# Antibody Fv edits against a Streptomyces S1 motif domain-containing protein

This site poses a problem of mixed chemistry. Aromatic rings and a proline lie among arginines, aspartates and a lysine, so a binder has to cover nonpolar surface while leaving the nearby charges paired or exposed to water. The target is an S1 motif domain-containing protein from Streptomyces, possibly a single domain of it, and the binder is an antibody Fv. All structures here come from modelling, and the effects on binding are computed from those structures rather than measured.

Target: MTTEQSWEGAKRTYPLGSVAQGRVKDRFPYGVFLELDDAPGVNGFLDLVSYNPDGTLNDPEIPPVPLPQVGDRVEGVVADHVDRDRQIRIRVGPPFWES

Starting design: VH: EVQLVQSGAEVKKPGSSVKVSCKASGGTFSRYNFSWVRQAPGQGLEWMGGIIRYLDAINYAQKFQGRVTITADESTSTAYMELSSLRSEDTAVYYCARGDENAGLWFESWGQGTLVTVSS VL: NFMLTQPHSVSESPGKTVTISCTRSSGSIGTNNVYWYQQRPGSAPTTVIYRNDKRPSGVPDRFSGSIDSSSNSASLTISGLKTEDEADYYCQSWADGDPALVFGGGTKLTVL

Predicted complex (target, then binder):
Amino acid sequence: MTTEQSWEGAKRTYPLGSVAQGRVKDRFPYGVFLELDDAPGVNGFLDLVSYNPDGTLNDPEIPPVPLPQVGDRVEGVVADHVDRDRQIRIRVGPPFWES
Amino acid sequence: EVQLVQSGAEVKKPGSSVKVSCKASGGTFSRYNFSWVRQAPGQGLEWMGGIIRYLDAINYAQKFQGRVTITADESTSTAYMELSSLRSEDTAVYYCARGDENAGLWFESWGQGTLVTVSS
Amino acid sequence: NFMLTQPHSVSESPGKTVTISCTRSSGSIGTNNVYWYQQRPGSAPTTVIYRNDKRPSGVPDRFSGSIDSSSNSASLTISGLKTEDEADYYCQSWADGDPALVFGGGTKLTVL
Repeated sequence: MTTEQSWEGAKRTYPLGSVAQGRVKDRFPYGVFLELDDAPGVNGFLDLVSYNPDGTLNDPEIPPVPLPQVGDRVEGVVADHVDRDRQIRIRVGPPFWES
Repeated sequence: EVQLVQSGAEVKKPGSSVKVSCKASGGTFSRYNFSWVRQAPGQGLEWMGGIIRYLDAINYAQKFQGRVTITADESTSTAYMELSSLRSEDTAVYYCARGDENAGLWFESWGQGTLVTVSS
Repeated sequence: NFMLTQPHSVSESPGKTVTISCTRSSGSIGTNNVYWYQQRPGSAPTTVIYRNDKRPSGVPDRFSGSIDSSSNSASLTISGLKTEDEADYYCQSWADGDPALVFGGGTKLTVL
């Protein structure tokens, strides 16, 4: 299966608004890459501003919850398909602008 | 396989600036992170900064904040690093390095290095 | 943030096994992945291990990486040492909270 075929399949498996589960395979200060349970080889990505499990990200008095560590399991909502990066973008908790 | 080809060696005086180029062949230039790493003679590797595509931003190591400028020209697939106010301690080999599409700033490919010598 | 500490040098005989350690000063070594680079004299670095324990194409399987949470360290292990393995080795990880890289100080491997 080609990289493009795998990417198109992943978008069908993970429509916008669906629930996705995966495990952190790589961690950077700006976000984590996920190995998604139903699209192996296609990156899920959870960025800093989408990790809001406690709903407190927009409150400057509360330190942000640290990103999950390598190996942690993550469950979130599919927020975007980014064709440039071939990434399924994940959000955990409410969008930061609604809190 | 991508090749990263850097500009040639430079000899500079203290207080001047140097601009090193890194031309990438292969792959889609705008999809990759690029970093600049230097190595003084007999010393280890030191990260200077890099282009982080996810952030559409350039990030600098704190040590070099204010003296280093990293830019890119997408039409020529070339990244640049300019270091100003040069001192003798800036004598080093300067490497560019490219990440893969998925792994951020870890380095899949390295340029050949550019020696910058700062002497009076 | 944290530092990655490597022994300055290690040595071992051809055919033997050497382990190069990379100890994280604060926070857990398991928080972020560790990467390893080989640099032969006069040459640019090359990647020998990524994501803790994975080898890029072309890297012999005698190179292996591991993580030890009890000592808060990563290790690069090279079995069946060859004289061509004589090089400087650097570990690298990411800083927490700042998009910056952290390199270890480097280890010179001598093959006697």

Numbering is sequential along each chain and follows no antibody scheme. Binder residues are marked VH or VL, and unmarked residues belong to the target. Each candidate is made from, and compared with, the parent, meaning the best design so far.

## VL Ala95Val

VL Ala95Val, in CDR-L3, is predicted to weaken binding, and the starting design remains the parent. The alanine only grazes target Pro29. With valine the complex cannot be modelled reliably, so the cause is uncertain, though the loop may poorly tolerate a branched side chain.

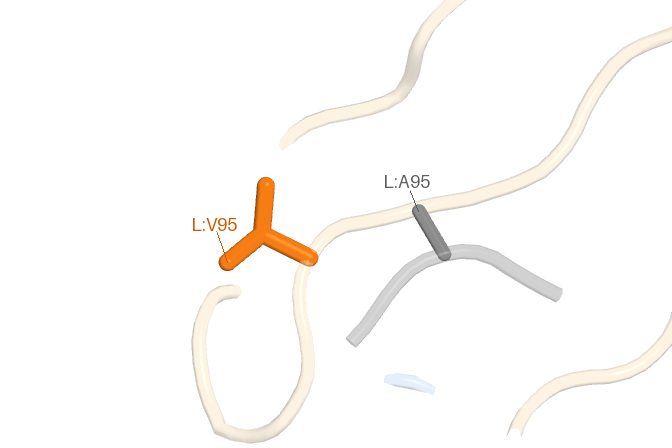
VL Ala95Val, with the old side chain gray and the new one orange; target residues, blue in the close-ups, are too distant to appear here. In every panel, a dashed line is a polar contact in that particular model; the text counts only contacts that most of the models share.

## VL Trp94Tyr and VL Gly97Thr

Together, VL Trp94Tyr and VL Gly97Thr in CDR-L3 are predicted to strengthen binding, and both are carried forward. The tryptophan rests against target Phe28 and Pro29, while the smaller tyrosine keeps only Phe28. Threonine, like glycine, just brushes Pro29. VL Asp96 gains a backbone hydrogen bond to Arg27, and VL Pro99 leaves Pro29. The loop may sit better this way, but neither edit can be credited alone.

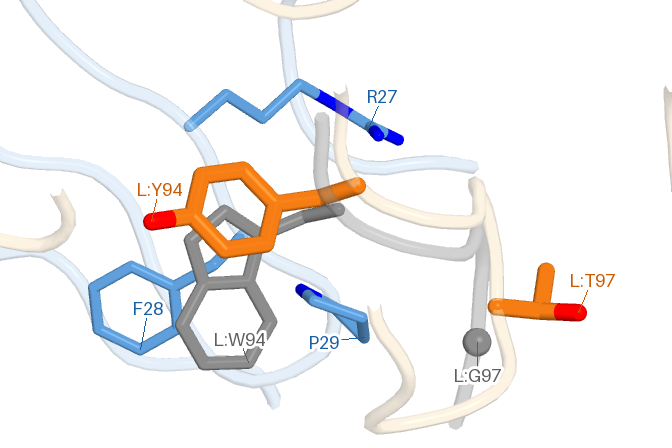
VL Trp94Tyr and VL Gly97Thr beside target Arg27, Phe28 and Pro29.

## VL Gly30Glu

VL Gly30Glu, in CDR-L1, is predicted to boost binding and joins the parent. Both residues only skim target Gln69 and Val70, so direct contacts do not explain the gain. Elsewhere, VH Asn102 gains a backbone hydrogen bond to Asn43, and VH Trp106 replaces VH Leu105 against Phe28. Hydrogen bonds from VL Thr31 to Gln69 and VL Tyr35 to Asp26 disappear.

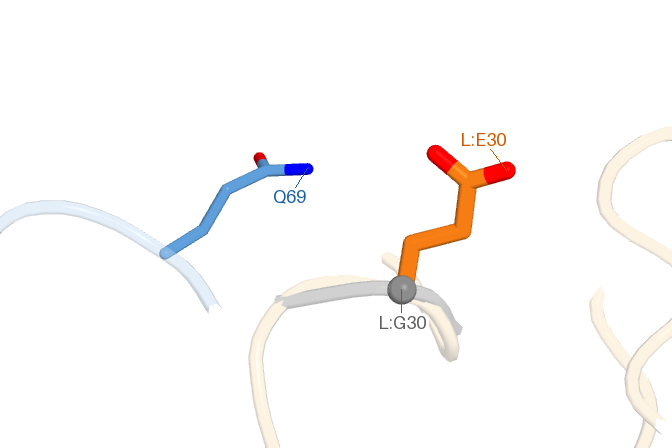
VL Gly30Glu near target Gln69.

## VH Ile52Val and VH Arg53Leu

The CDR-H2 pair VH Ile52Val and VH Arg53Leu is predicted to weaken binding greatly and is dropped. Valine still meets target Tyr30, but leucine finds no stable contact. The arginine's salt bridge to Asp85 goes, and VH Tyr54 loses Tyr30 and Asp47. These losses probably outweigh any relief from removing a positive charge near Arg84.

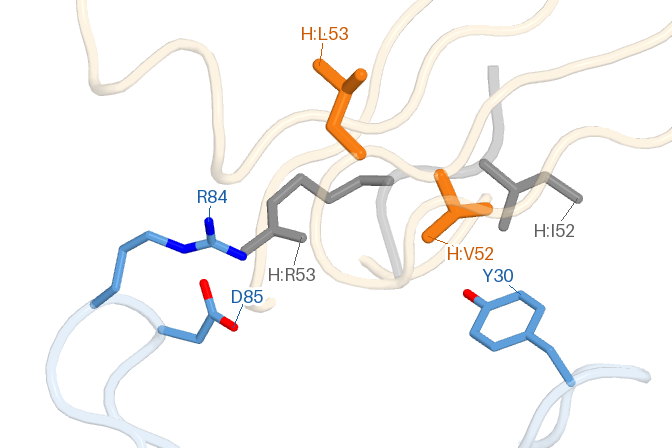
VH Ile52Val and VH Arg53Leu with target Tyr30, Arg84 and Asp85.

## VH Asn33Asp and VL Asn33Arg

Combining VH Asn33Asp in CDR-H1 with VL Asn33Arg in CDR-L1 is predicted to diminish binding sharply, so the parent stands. VH Asn33 hardly reaches target Tyr30, whereas VL Asn33 hydrogen bonds to Asp26 and the Lys25 backbone and lies against Val70. A long arginine may not fit there, but the candidate has no dependable structure to check.

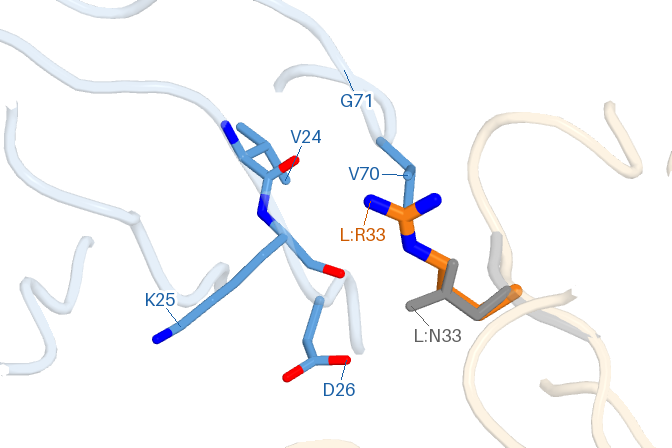
VL Asn33Arg laid onto the parent's pose, among target Val24, Lys25, Asp26, Val70 and Gly71.

## VH Gly104Arg and VL Asp98Gly

VH Gly104Arg in CDR-H3, made with VL Asp98Gly in CDR-L3, is predicted to weaken binding severely, and neither is kept. The original residues lightly touch target Asp26 and Pro29, respectively, and the candidate's placement is uncertain. Contacts explain little here, although removing or adding a glycine can change a loop's shape.

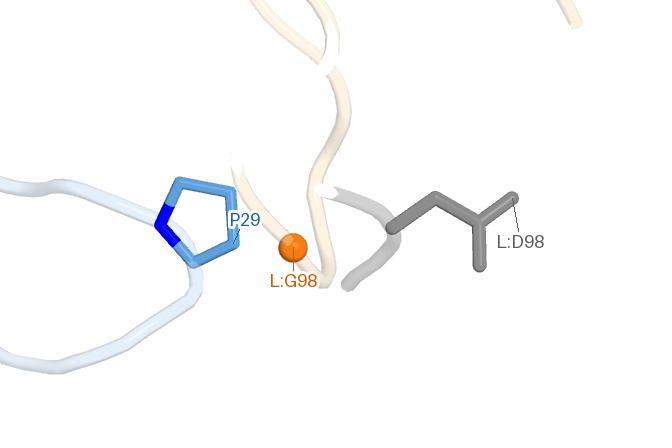
VL Asp98Gly laid onto the parent's pose, near target Pro29.

## VL Asp96Ile

On its own, VL Asp96Ile in CDR-L3 is predicted to diminish binding greatly. The aspartate, which stays, makes a backbone hydrogen bond to target Arg27, and in the starting design forms a salt bridge with it. Isoleucine yields no trustworthy complex, plausibly because a branched hydrocarbon is a poor neighbour for that positive charge.

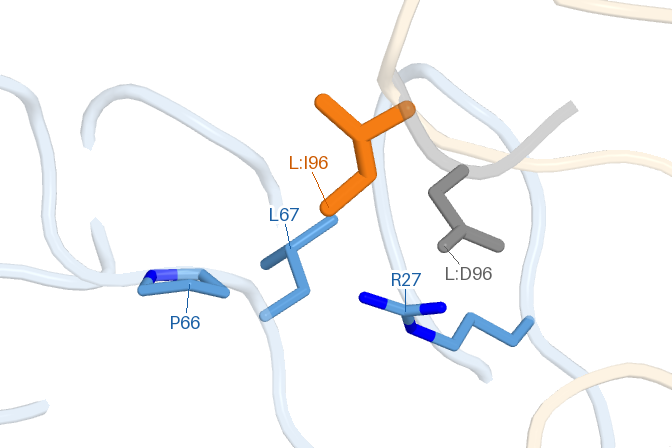
VL Asp96Ile with target Arg27, Pro66 and Leu67.

## VL Thr31Ser

VL Thr31Ser, in CDR-L1, is predicted to weaken binding by a wide margin and is set aside. Serine keeps the backbone hydrogen bond with target Val70 and the packing against Gln69, even adding a hydrogen bond there, but loses Arg27. Across the interface, VH Arg53 loses Asp85 and VH Tyr54 loses Asp47. Threonine's methyl group may therefore help seat the whole Fv.

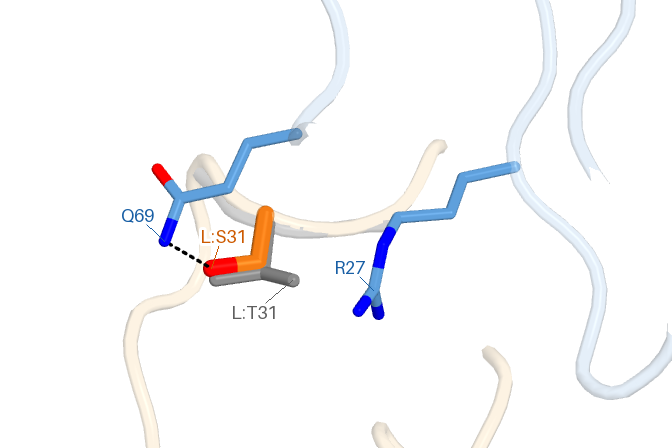
VL Thr31Ser beside target Arg27 and Gln69.

## VL Tyr35Val and VL Arg51His

Pairing VL Tyr35Val in CDR-L1 with VL Arg51His in CDR-L2 is predicted to diminish binding steeply, leaving the parent unchanged. Valine gives up the tyrosine's faint contacts with target Asp26 and Phe28. Histidine replaces the arginine's salt bridge to Asp26 with a hydrogen bond and no longer lies against Lys25. The VH Arg53 bridge to Asp85 also breaks, so poorer charge pairing may contribute.

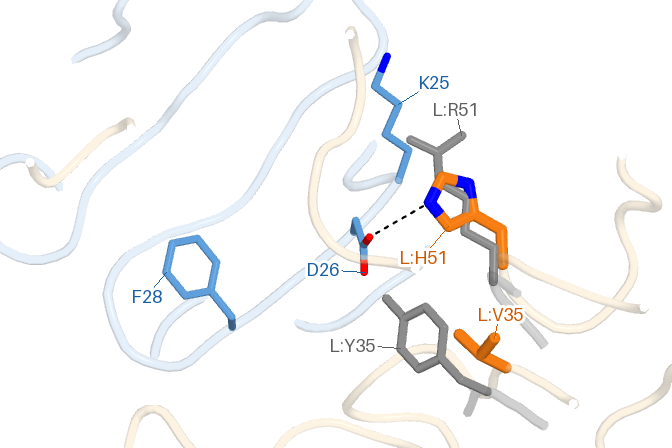
VL Tyr35Val and VL Arg51His with target Lys25, Asp26 and Phe28.

## VH Tyr54Phe and VH Ala103Gly

VH Tyr54Phe in CDR-H2, with VH Ala103Gly in CDR-H3, is predicted to strengthen binding, and this candidate becomes the parent. The tyrosine contacts target Tyr30, Phe45 and Arg89 and hydrogen bonds to Asp47. Phenylalanine, lacking the hydroxyl, settles against Phe33, Phe45, Asp85 and Gln87. Glycine grazes Phe33, where alanine has no lasting contact.

VH Ile52 and VH Leu55 now reach Phe28, and the leucine also meets Phe45. This nonpolar packing may repay the loss of the VH Arg53 salt bridge and of VH Trp106 against Phe28, though the two edits' shares are unknown.

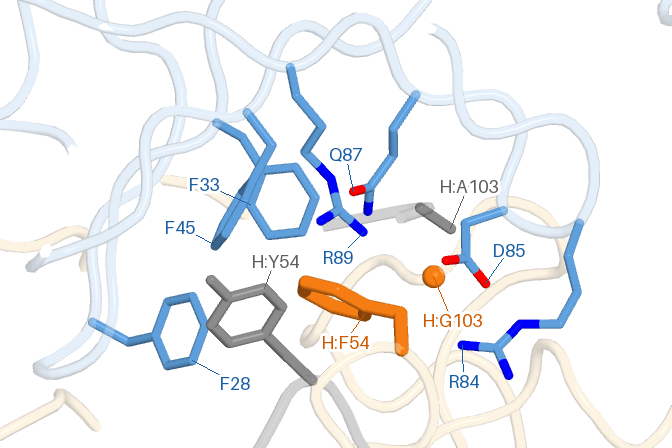
VH Tyr54Phe and VH Ala103Gly among target Phe28, Phe33, Phe45, Arg84, Asp85, Gln87 and Arg89.

## VH Arg31Asn and VL Asn32Phe

VH Arg31Asn in CDR-H1 plus VL Asn32Phe in CDR-L1 is predicted to weaken binding greatly, and both are discarded. Hydrogen bonds to the target Arg84 backbone and to Arg27 are lost, respectively, along with some CDR-H2 packing. The new ring lies against Arg27 and Phe28, and VH Asp56 gains a salt bridge to Arg84, apparently without compensating.

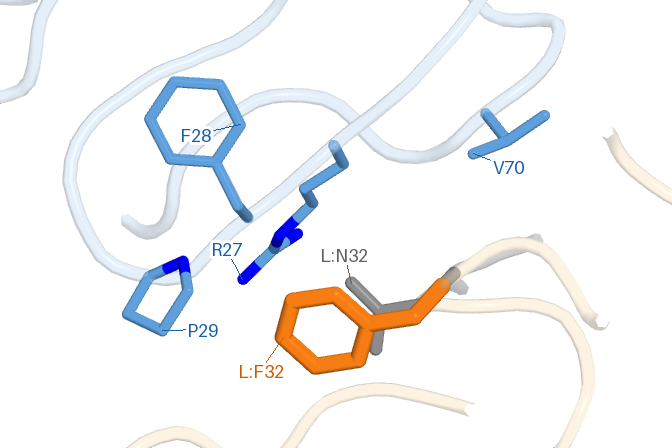
VL Asn32Phe with target Arg27, Phe28, Pro29 and Val70.

## VL Asn32Leu and VL Tyr94Val

Joining VL Asn32Leu in CDR-L1 to VL Tyr94Val in CDR-L3 is predicted to diminish binding severely, so the parent holds. There, the asparagine hydrogen bonds to target Arg27, and the tyrosine now covers both Phe28 and Pro29. The aliphatic replacements offer neither an amide nor a ring, and no clear binding arrangement emerges.

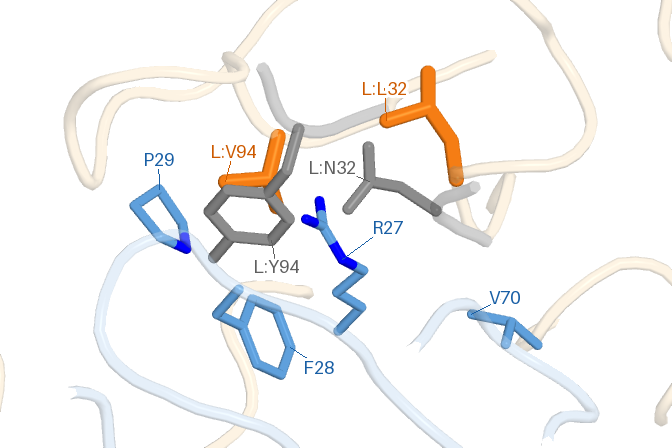
VL Asn32Leu and VL Tyr94Val near target Arg27, Phe28, Pro29 and Val70.

## VL Tyr94Asp

The single edit VL Tyr94Asp is predicted to weaken binding sharply and is not retained. Aspartate still touches target Phe28 but misses Pro29, while VH Ile52 and VH Leu55 come away from Phe28. A short, charged side chain is probably ill suited to this nonpolar patch.

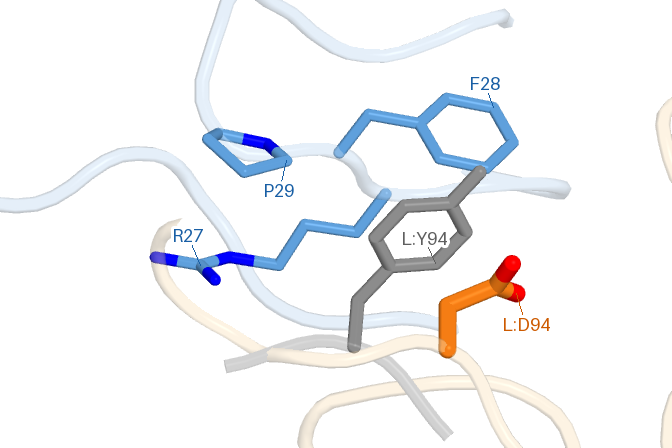
VL Tyr94Asp beside target Arg27, Phe28 and Pro29.

## VH Glu101Tyr and VL Asn32Val

VH Glu101Tyr in CDR-H3 and VL Asn32Val in CDR-L1 are jointly predicted to diminish binding greatly, and the parent stays. The glutamate has only glancing contact with target Thr3 and Arg86. Valine cannot reproduce the asparagine's hydrogen bond to Arg27, but without a reliable model of the complex, either edit could be responsible.

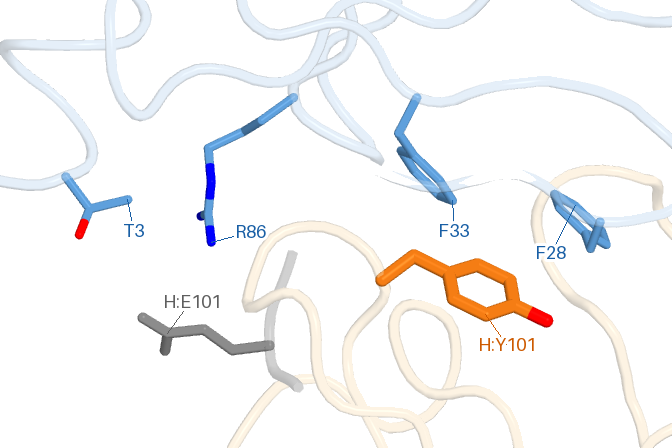
VH Glu101Tyr laid onto the parent's pose, with target Thr3, Phe28, Phe33 and Arg86.

## VL Tyr94Ile

VL Tyr94Ile is predicted to weaken binding by a large amount, so tyrosine remains. Isoleucine keeps target Phe28 but loses Pro29. VH Ile52 also parts from Phe28, and VH Phe54 from Asp85 and Gln87. Nonpolar character alone seems unable to replace a flat ring.

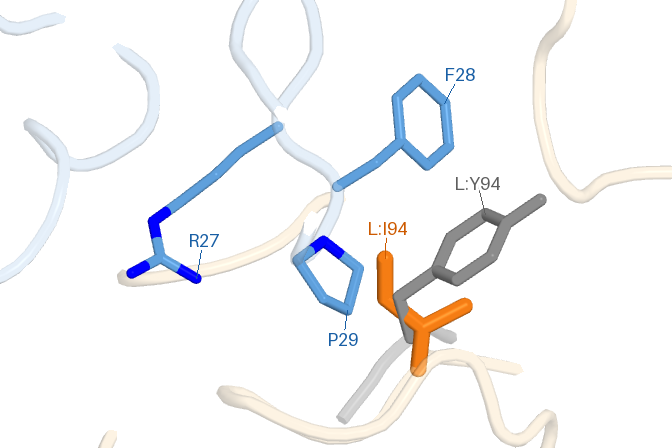
VL Tyr94Ile with target Arg27, Phe28 and Pro29.

## VL Tyr94His

VL Tyr94His is predicted to diminish binding steeply and is left out. Histidine meets target Phe28 and adds a hydrogen bond to the Arg27 backbone, but misses Pro29. VH Ile52 loses Phe28, and VH Phe54 shifts from Phe33 and Asp85 toward Tyr30. The histidine ring may be too small or too polar to support the parent's arrangement.

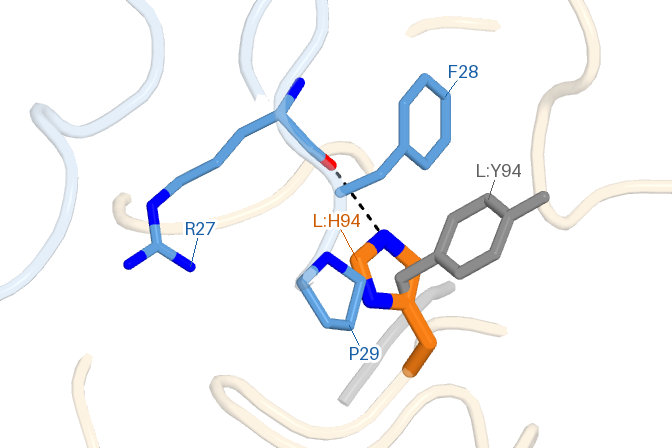
VL Tyr94His near target Arg27, Phe28 and Pro29.

## VL Tyr94Arg and VL Pro99Leu

Within CDR-L3, VL Tyr94Arg with VL Pro99Leu is predicted to weaken binding severely, and neither goes forward. In the parent, the tyrosine covers target Phe28 and Pro29, and the proline leans on Tyr30. The candidate cannot be placed with confidence. Added charge on the nonpolar patch and a looser loop are both possible causes.

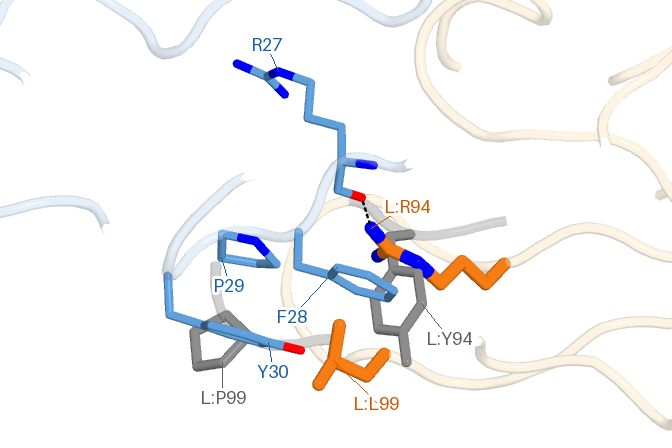
VL Tyr94Arg and VL Pro99Leu with target Arg27, Phe28, Pro29 and Tyr30.

## The design with VH Tyr54Phe, VH Ala103Gly, VL Gly30Glu, VL Trp94Tyr and VL Gly97Thr

The best design overall carries these five edits, which together are predicted to strengthen binding greatly over the start.

Final design: VH: EVQLVQSGAEVKKPGSSVKVSCKASGGTFSRYNFSWVRQAPGQGLEWMGGIIRFLDAINYAQKFQGRVTITADESTSTAYMELSSLRSEDTAVYYCARGDENGGLWFESWGQGTLVTVSS VL: NFMLTQPHSVSESPGKTVTISCTRSSGSIETNNVYWYQQRPGSAPTTVIYRNDKRPSGVPDRFSGSIDSSSNSASLTISGLKTEDEADYYCQSYADTDPALVFGGGTKLTVL

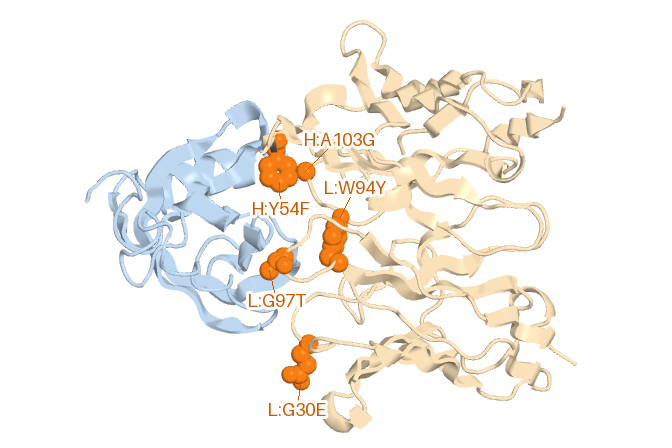
The final complex, with the target pale blue, the binder pale orange and side chains that differ from the start as orange spheres.

## What the predictions favor

The predictions favor nonpolar cover for target Phe28, Pro29, Tyr30, Phe33 and Phe45, supplied by VH Ile52, VH Phe54, VH Leu55, VH Leu105, VL Tyr94 and VL Pro99. VL position 94 appears to need a large aromatic ring, since aspartate, isoleucine and histidine each fall far behind tyrosine while still touching Phe28.

Along target Lys25, Asp26 and Arg27, they favor closely fitted polar partners. VL Asn32 and VL Asp96 hydrogen bond to Arg27, VL Asn33 and VL Tyr35 do so to Asp26, and VL Arg51 lies against Lys25 and Asp26. VL Thr31 both rests on Arg27 and pairs with the Val70 backbone. Single edits support VL Thr31 and VL Asp96, while the evidence for the others comes from paired edits. VH Arg31 and VH Asn102 add hydrogen bonds around target Arg84, Arg86 and Asn43.

The changes to avoid, on these predictions, are making those polar partners hydrophobic, shrinking VL Thr31 or VL Tyr94, and placing a charge against target Phe28 and Pro29. A new hydrogen bond or salt bridge is no assurance of a better design when packing is lost elsewhere.